# Swapping side chains on a nanobody against a bacterial HNH protein

A lone isoleucine sits among arginines in a loop of the target, a bacterial HNH domain-containing protein. Our binder is a nanobody, and both chains are numbered sequentially, without an antibody scheme.

Target: MTTGSENDTDPSGPTCGPELPALLPDQCQLCRRITRKGTTRHHLIPRRCHRNKWFKKRFTREQMQQTIPLCRDCHSAIHRFVPSEKELGRNYGTVQALLSHDRIRDFVAWVRHRR

Starting nanobody: EVQVVESGGGLVQPGGSLRLSCAASGFTSSYRDILMAWYRQAPGNQHERVAIIYDDGSIYYPDSVKGRFTISRDNAKNTGYLQMNSLKSEDTAVYYCARQSLLPGEPGPVTYWGQGTQVTVSS

Folding the sequences together gives this model.
């Protein structure tokens, strides 16, 4: 079980050669589109959860500050399908967990053809 | 396999111009190319998008390059371009061309980019 590298562990340092990040900075991490309006940052553990004892016991401050870029459609959709921020943080705190949600997965598949 | 290759970079004085090229090969009829975008990265910085053109011809630039940079493409040659005029020292970066295509069966668009081309604006 090793999982450490899927977090963006590379600070913005000098880049030599052909290495690009796995995701362009304005690319949605769920639907993978590059949209006209770009992305907004989604806290994998929503900010409302950061003072909650359950989350503080399980995550460092650095882990709770992690964000992913989402297009406006996907960002709105995850909050619409999982309106409880505690549930979002507890059960859907990774990209893989978000995509395991049936309604989010289906929305992402549908939205990939939009701008 | 799809390959994207950037070229046309170099050393230029402030106020000068360069034209970057973005050649793509290996597309099959199952690929539907939907956009081309230029990004740049200077040492110590995040990648910044500096131009994008969609398949419907829509074009967008950030304010930092608007009026100085022009994106275009030649579909017959599978090649895109970035014309950069009035270059400034802050334009120094490695420039990358990204393209997105739709493929059947993929959960979202597939992105291709090349190895980049260095642009250096220096007196």
């Amino acid at each position: 079980m090793t999982t450490g590298s899927e977090n963006d562990t590379d600070p913005s340092g000098p880049t030599c050669g052909p290495e690009l990040p796995a995701l362009l900075p304005d690319q949605c991490q769920l639907c993978r589109r590059i949209t006209r309006k770009g992305t907004t940052r989604h806290h994998l553990i929503p900010r409302r959860c950061h003072r909650n004892k359950w989350f503080k016991k399980r995550f460092t401050r650095e882990q709770m500050q992690q964000t992913i870029p989402l297009c406006r459609d996907c960002h709105s959709a995850i909050h619409r399908f999982v309106p409880s921020e505690k549930e979002l943080g507890r059960n859907y705190g990774t990209v893989q967990a978000l995509l395991s949600h049936d309604r989010i997965r289906d929305f992402v598949a549908w939205v990939r053809h939009r701008r | 396999e799809v390959q994207v290759v950037e070229s046309g970079g170099g050393l230029v004085q402030p106020g000068g111009s360069l034209r970057l090229s973005c050649a793509a090969s290996g597309f099959t009829s199952s690929y539907r190319d939907i956009l081309m975008a230029w990004y740049r990265q200077a040492p110590g910085n995040q990648h910044e998008r500096v131009a994008i053109i969609y398949d419907d011809g829509s074009i967008y630039y950030p304010d930092s390059v608007k009026g100085r940079f022009t994106i275009s493409r030649d579909n017959a040659k599978n090649t895109g371009y970035l014309q950069m005029n009035s270059l400034k020292s802050e334009d120094t970066a490695v420039y990358y061309c990204a393209r997105q295509s739709l493929l059947p069966g993929e959960p979202g668009p597939v992105t291709y980019w090349g190895q980049g081309t260095q642009v250096t604006v220096s007196s």

Nothing here is measured: every structure and outcome is a computed prediction. Each mutant is built on the current lead and compared with it. Swaps are always in the binder.

Mutant 1. I34→R changes a CDR1 isoleucine with no steady target contact. Following this swap, predicted binding is greatly enhanced, and the mutant becomes the current lead. The pose shifts, and the arginine hydrogen-bonds to the backbone of target I34 and R114 while lying against target R33. Binder R49 gains bonds to the backbone of target T35 and R36. These bonds probably outweigh the repulsion between neighbouring arginines.

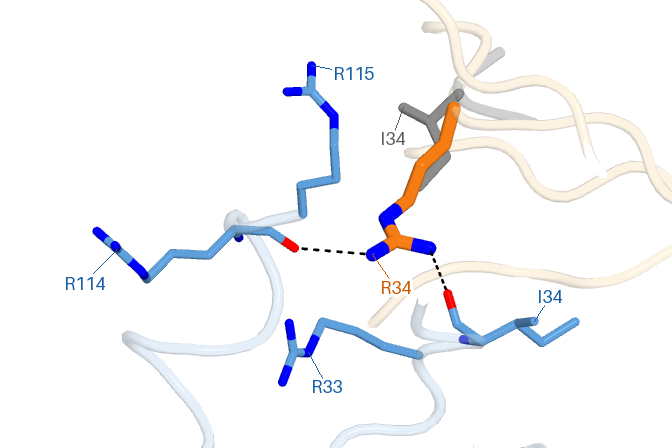
I34→R near target R33, I34, R114 and R115, with the old side chain gray, the new one orange and target residues blue. Here and below, any dashes link polar atoms that lie close in one sampled model; the text follows the consensus of the predictions, so the two can differ.

Mutant 2. D56→Q/P107→K replaces a CDR2 aspartate salt-bridged to target R115 and a CDR3 proline whose backbone bonds to target R112. The modelled complex holds far less tightly than the current lead's. No reliable pose emerges. Removing an acid and adding a base may suit these arginines poorly, but neither swap is isolated.

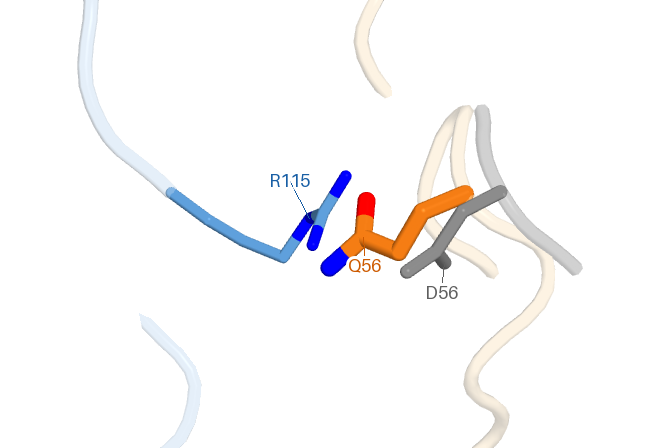
D56→Q near target R115, laid onto the earlier pose.

Mutant 3. P109→W replaces a CDR3 proline resting on target R32 and R33. Think of it as a downgrade to predicted binding. Tryptophan keeps R33 and reaches target R112, bonding to its backbone, but leaves R32. Proline's compact, rigid ring may fit better.

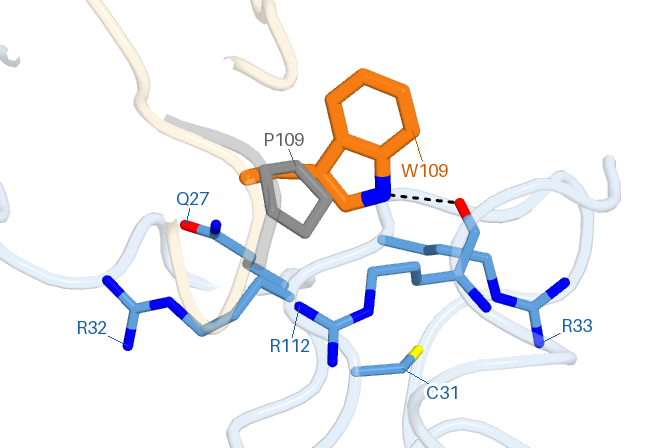
P109→W near target R32, R33 and R112, with the old binder laid onto the new pose.

Mutant 4. D56→F puts an aromatic ring in place of the acid paired with target R115. The computed interaction loses strength against the current lead. Phenylalanine still touches R115 but cannot form the salt bridge, which is the likely cost. Binder R34 also loses its bond to target R114.

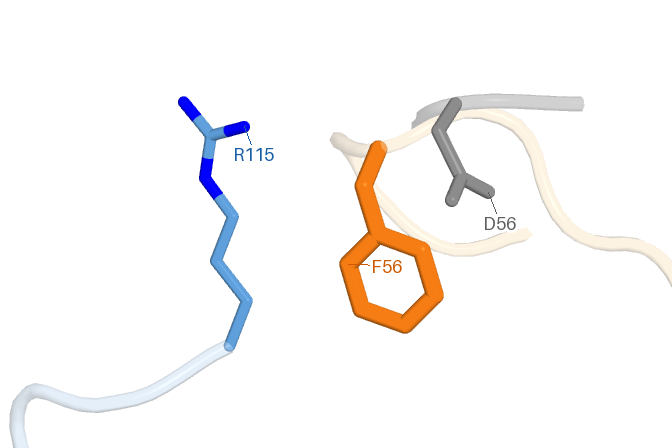
D56→F near target R115.

Mutant 5. L35→F/L102→I changes a CDR1 leucine nestled against target I34 and a CDR3 leucine grazing target R112. This mutant is expected to bind far less avidly than the current lead. Its placement is uncertain. The ring may crowd target I34, though either swap could be responsible.

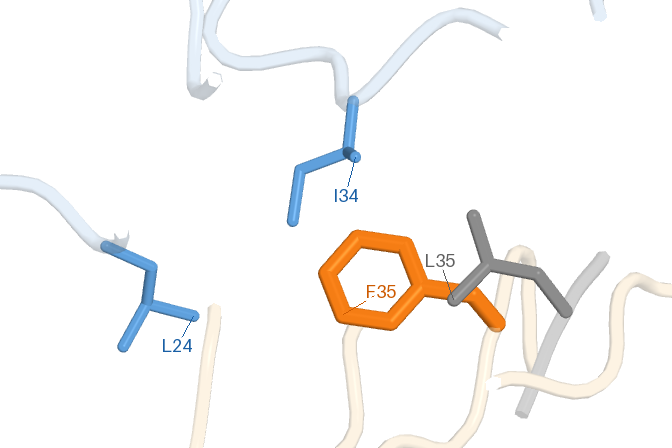
L35→F near target L24 and I34.

Mutant 6. Q100→M/T111→H alters two CDR3 residues. The glutamine touches target I34 and bonds to the backbone of target R32 and I34, while the threonine bonds to target Q27. As for binding, the prediction is a much looser hold. There is no dependable pose to inspect, but methionine cannot reproduce glutamine's side-chain hydrogen bonds, which may contribute.

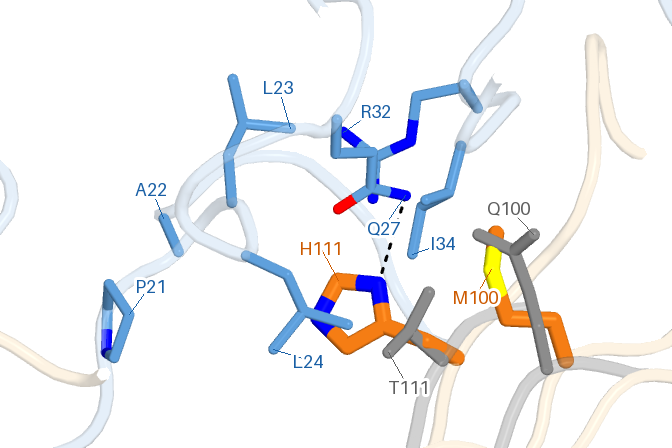
Q100→M/T111→H near target Q27, R32 and I34.

Mutant 7. L35→S/P107→K replaces the leucine against target I34 and the proline whose backbone meets target R112. Following these swaps, predicted binding is sharply reduced. The nanobody finds no convincing position. Lost hydrophobic contact and added positive charge are both plausible causes.

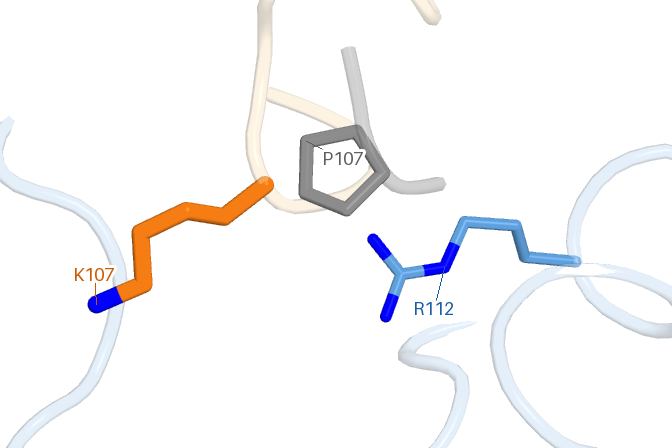
P107→K near target R112.

Mutant 8. P109→Q exchanges the proline on target R32 and R33 for a flexible, polar residue. The complex is predicted to hold far less tightly than the current lead's. No contacts can be trusted, but with tryptophan also falling short, proline may be setting the shape of CDR3.

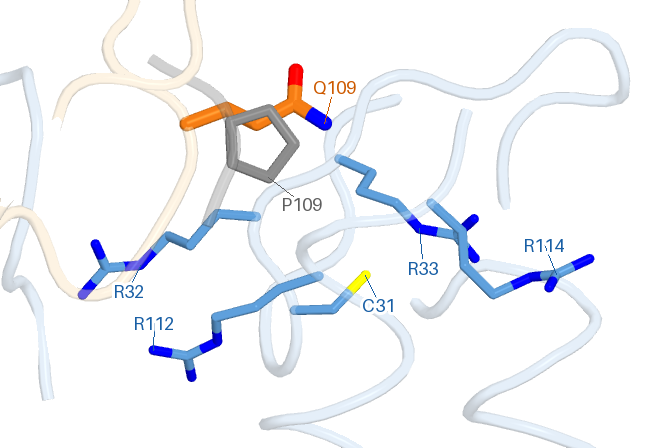
P109→Q near target R32, R33 and R112.

Mutant 9. P109→W/T111→L changes that same proline and the threonine bonded to target Q27. Think of the pair as a downgrade to modelled binding. Tryptophan engages target R112, leucine meets target L24 without the Q27 bond, and binder Q100 stops packing against target I34. The new hydrophobic contact apparently cannot cover these losses.

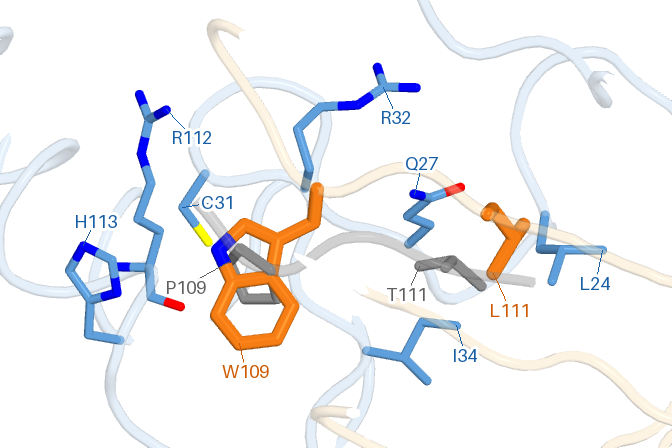
P109→W/T111→L near target L24, Q27, R32 and R112.

Mutant 10. Q100→M/P109→Q changes two residues that together contact target R32, R33 and I34. The predicted interaction loses much of its strength against the current lead. The pose is unresolved. P109→Q alone does similar harm, so this says little about methionine.

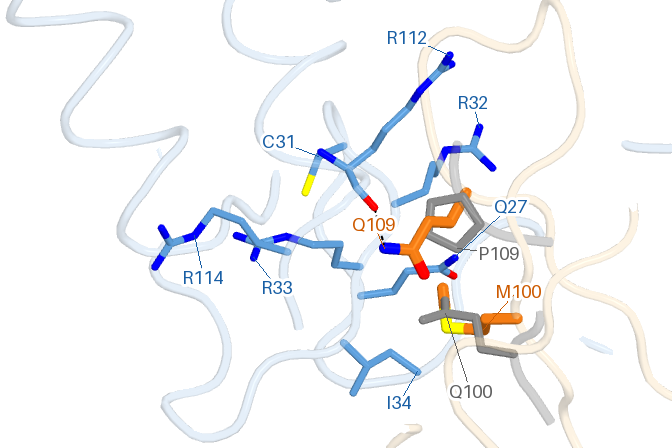
Q100→M/P109→Q near target R32, R33 and I34.

Mutant 11. R34→Q shortens and neutralizes the arginine that lies on target R33 and bonds to the backbone of target I34 and R114. This mutant is expected to bind less avidly than the current lead. Glutamine only brushes target R114 and R115. Relieving the repulsion seems worth less than arginine's reach and hydrogen bonds.

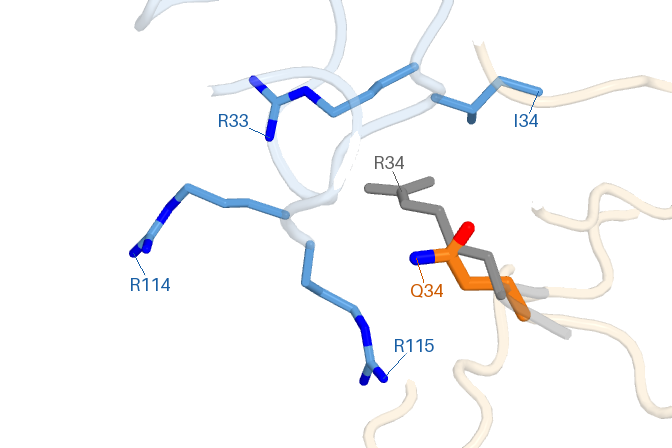
R34→Q near target R33, I34, R114 and R115.

Mutant 12. L35→V trims the leucine that leans on target I34. On this binder, the swap means a looser predicted hold. Valine scarcely reaches that isoleucine, and binder Y54 loses its bond to the same residue's backbone. Hydrophobicity alone seems insufficient without leucine's length and shape.

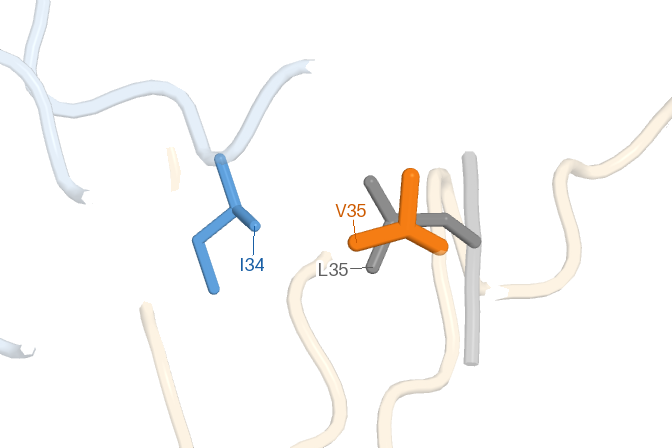
L35→V near target I34.

Mutant 13. Y54→K replaces a CDR2 tyrosine that lies against target R115 and bonds to the backbone of target I34 and R36. Following the swap, computed binding is reduced. Lysine merely skims target I34 and R115. It probably suffers both from the lost contacts and from bringing positive charge near arginine.

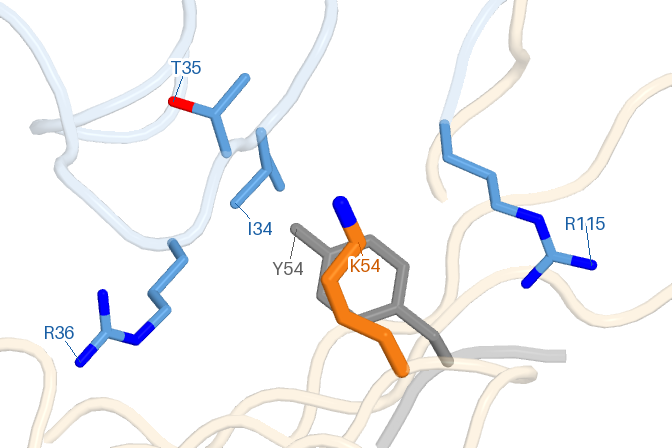
Y54→K near target I34, R36 and R115.

Mutant 14. R34→D reverses the charge of the residue beside target R33 and bonded to target I34 and R114. The modelled complex holds far less tightly than the current lead's. No clear pose forms. An acid looks attractive here, but aspartate is short and cannot donate arginine's hydrogen bonds, which likely matter more than charge matching.

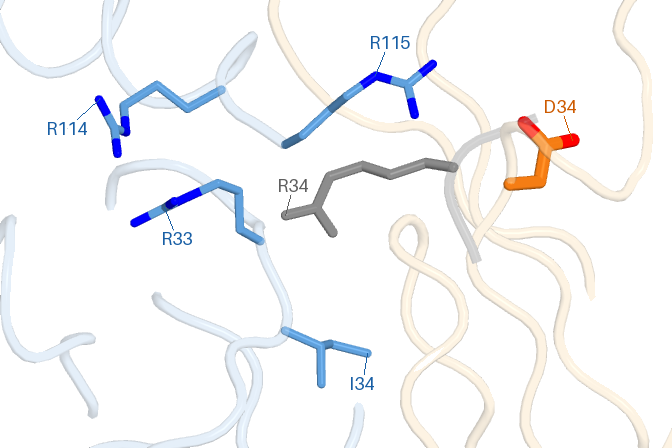
R34→D near target R33, I34, R114 and R115.

Mutant 15. G108→T/Y112→W changes a CDR3 glycine in faint contact with target C31 and R112, and a tyrosine with no steady partner. Think of the pair as an upgrade to predicted binding, and both swaps join the current lead. Threonine settles against target C31 and R32, while tryptophan grazes target P14 and T15. Binder L102 now rests on target R112, although binder P107 loses its bond there. Added packing may explain the gain, but neither swap can be credited alone.

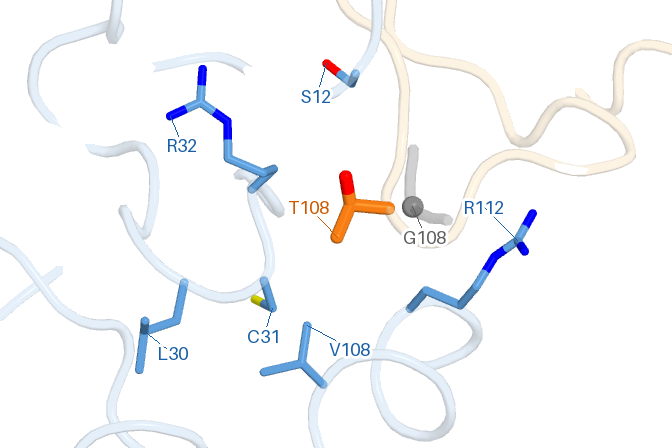
G108→T near target C31, R32 and R112.

Mutant 16. P109→E puts an acid where proline meets target R32 and R33. The computed interaction weakens greatly against the current lead. No trustworthy pose remains. Even a complementary charge apparently cannot replace proline's shape.

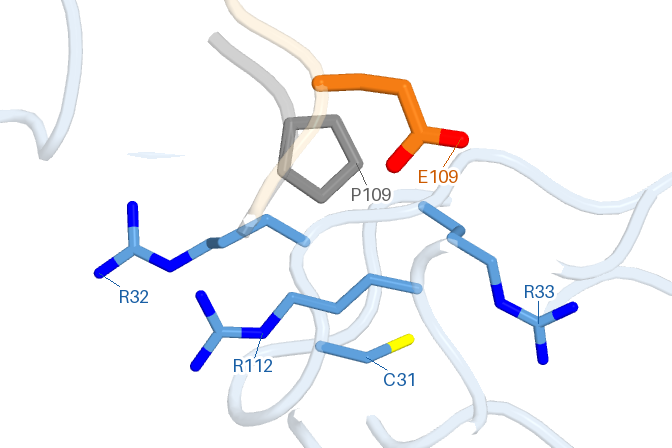
P109→E near target R32, R33 and R112.

Mutant 17. E106→G removes the side chain of a CDR3 glutamate whose backbone bonds to target R112. This mutant is expected to bind less avidly than the current lead. Glycine makes no lasting contact. Despite new contacts elsewhere, binder Q100 lets go of target I34, and binder L102 of target R112. A floppier loop or the lost negative charge could be responsible.

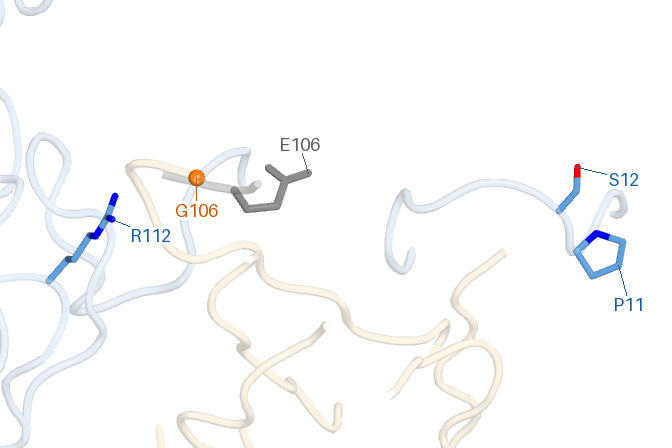
E106→G near target P11, S12 and R112.

Mutant 18. I52→M replaces a CDR2 isoleucine that only just reaches target I34. On this binder, the swap means a tighter predicted hold, and it joins the current lead. Methionine lies against target R36. Binder S58 gains a bond to target R115 and binder Q100 meets target R33, while binder Y54 loses its bond to target I34. The longer, unbranched chain probably fits alongside the arginine more easily.

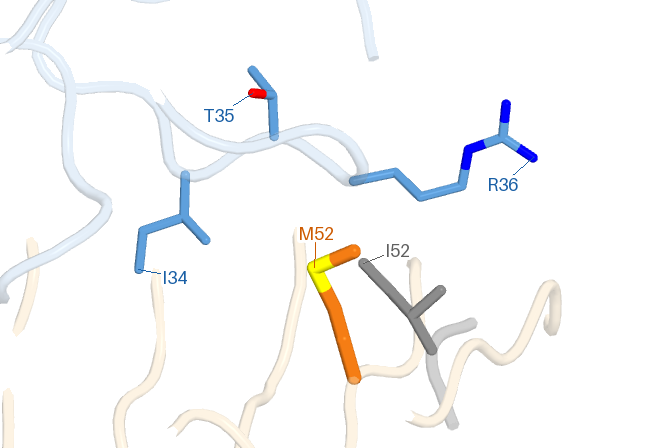
I52→M near target I34, T35 and R36.

Mutant 19. M52→Y substitutes a ring for the methionine on target R36. Following this swap, predicted binding is reduced. Tyrosine also touches R36, and binder Y54 regains its bond to target I34, so the contacts do not explain the decline.

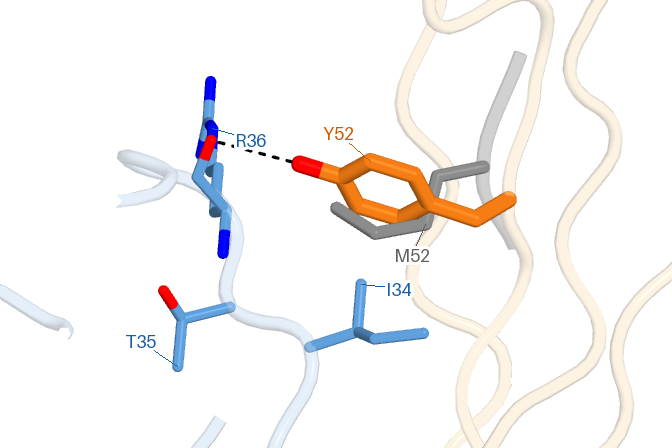
M52→Y near target I34, T35 and R36.

The best design overall is mutant 18, which carries I34→R/I52→M/G108→T/Y112→W. Its predicted binding is far better than the starting nanobody's, with moderate confidence in the modelled interface.

Final nanobody: EVQVVESGGGLVQPGGSLRLSCAASGFTSSYRDRLMAWYRQAPGNQHERVAMIYDDGSIYYPDSVKGRFTISRDNAKNTGYLQMNSLKSEDTAVYYCARQSLLPGEPTPVTWWGQGTQVTVSS

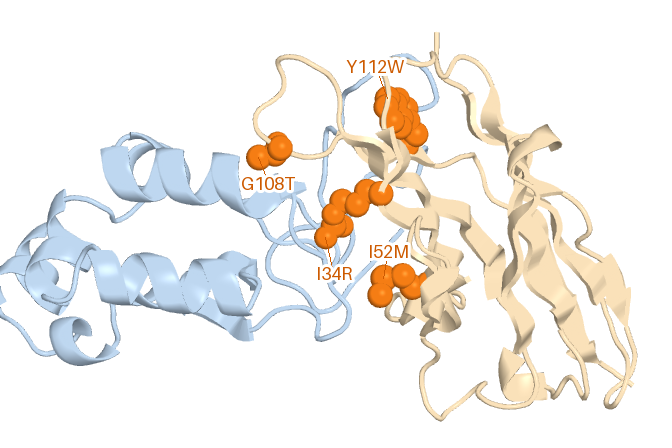
The final complex, with the target pale blue, the binder pale orange and side chains that differ from the start as orange spheres.

What does this target want? The predictions favor hydrogen bonds to the backbone of its arginine-rich loop and well-fitted packing around its I34. On the binder, that means arginine at 34, leucine at 35 and probably glutamine at 100, which is changed only in pairs. Facing target R115, they favor aspartate at 56 and tyrosine at 54, and facing target R36, a flexible methionine at 52. In CDR3 they favor proline at 109, glutamate at 106, and threonine at 108 together with tryptophan at 112. Binder framework residues Y39 and R49 hold target D26, and binder W113 covers target L20 and L24, though no swap tests them.

The predictions argue against shortening binder residues 34 or 35, removing the acid at 56, putting lysine at 54, or replacing the proline at 109. They also caution against adding acids simply because the site is positive: at 34 and 109, hydrogen bonding and shape appear to count for more.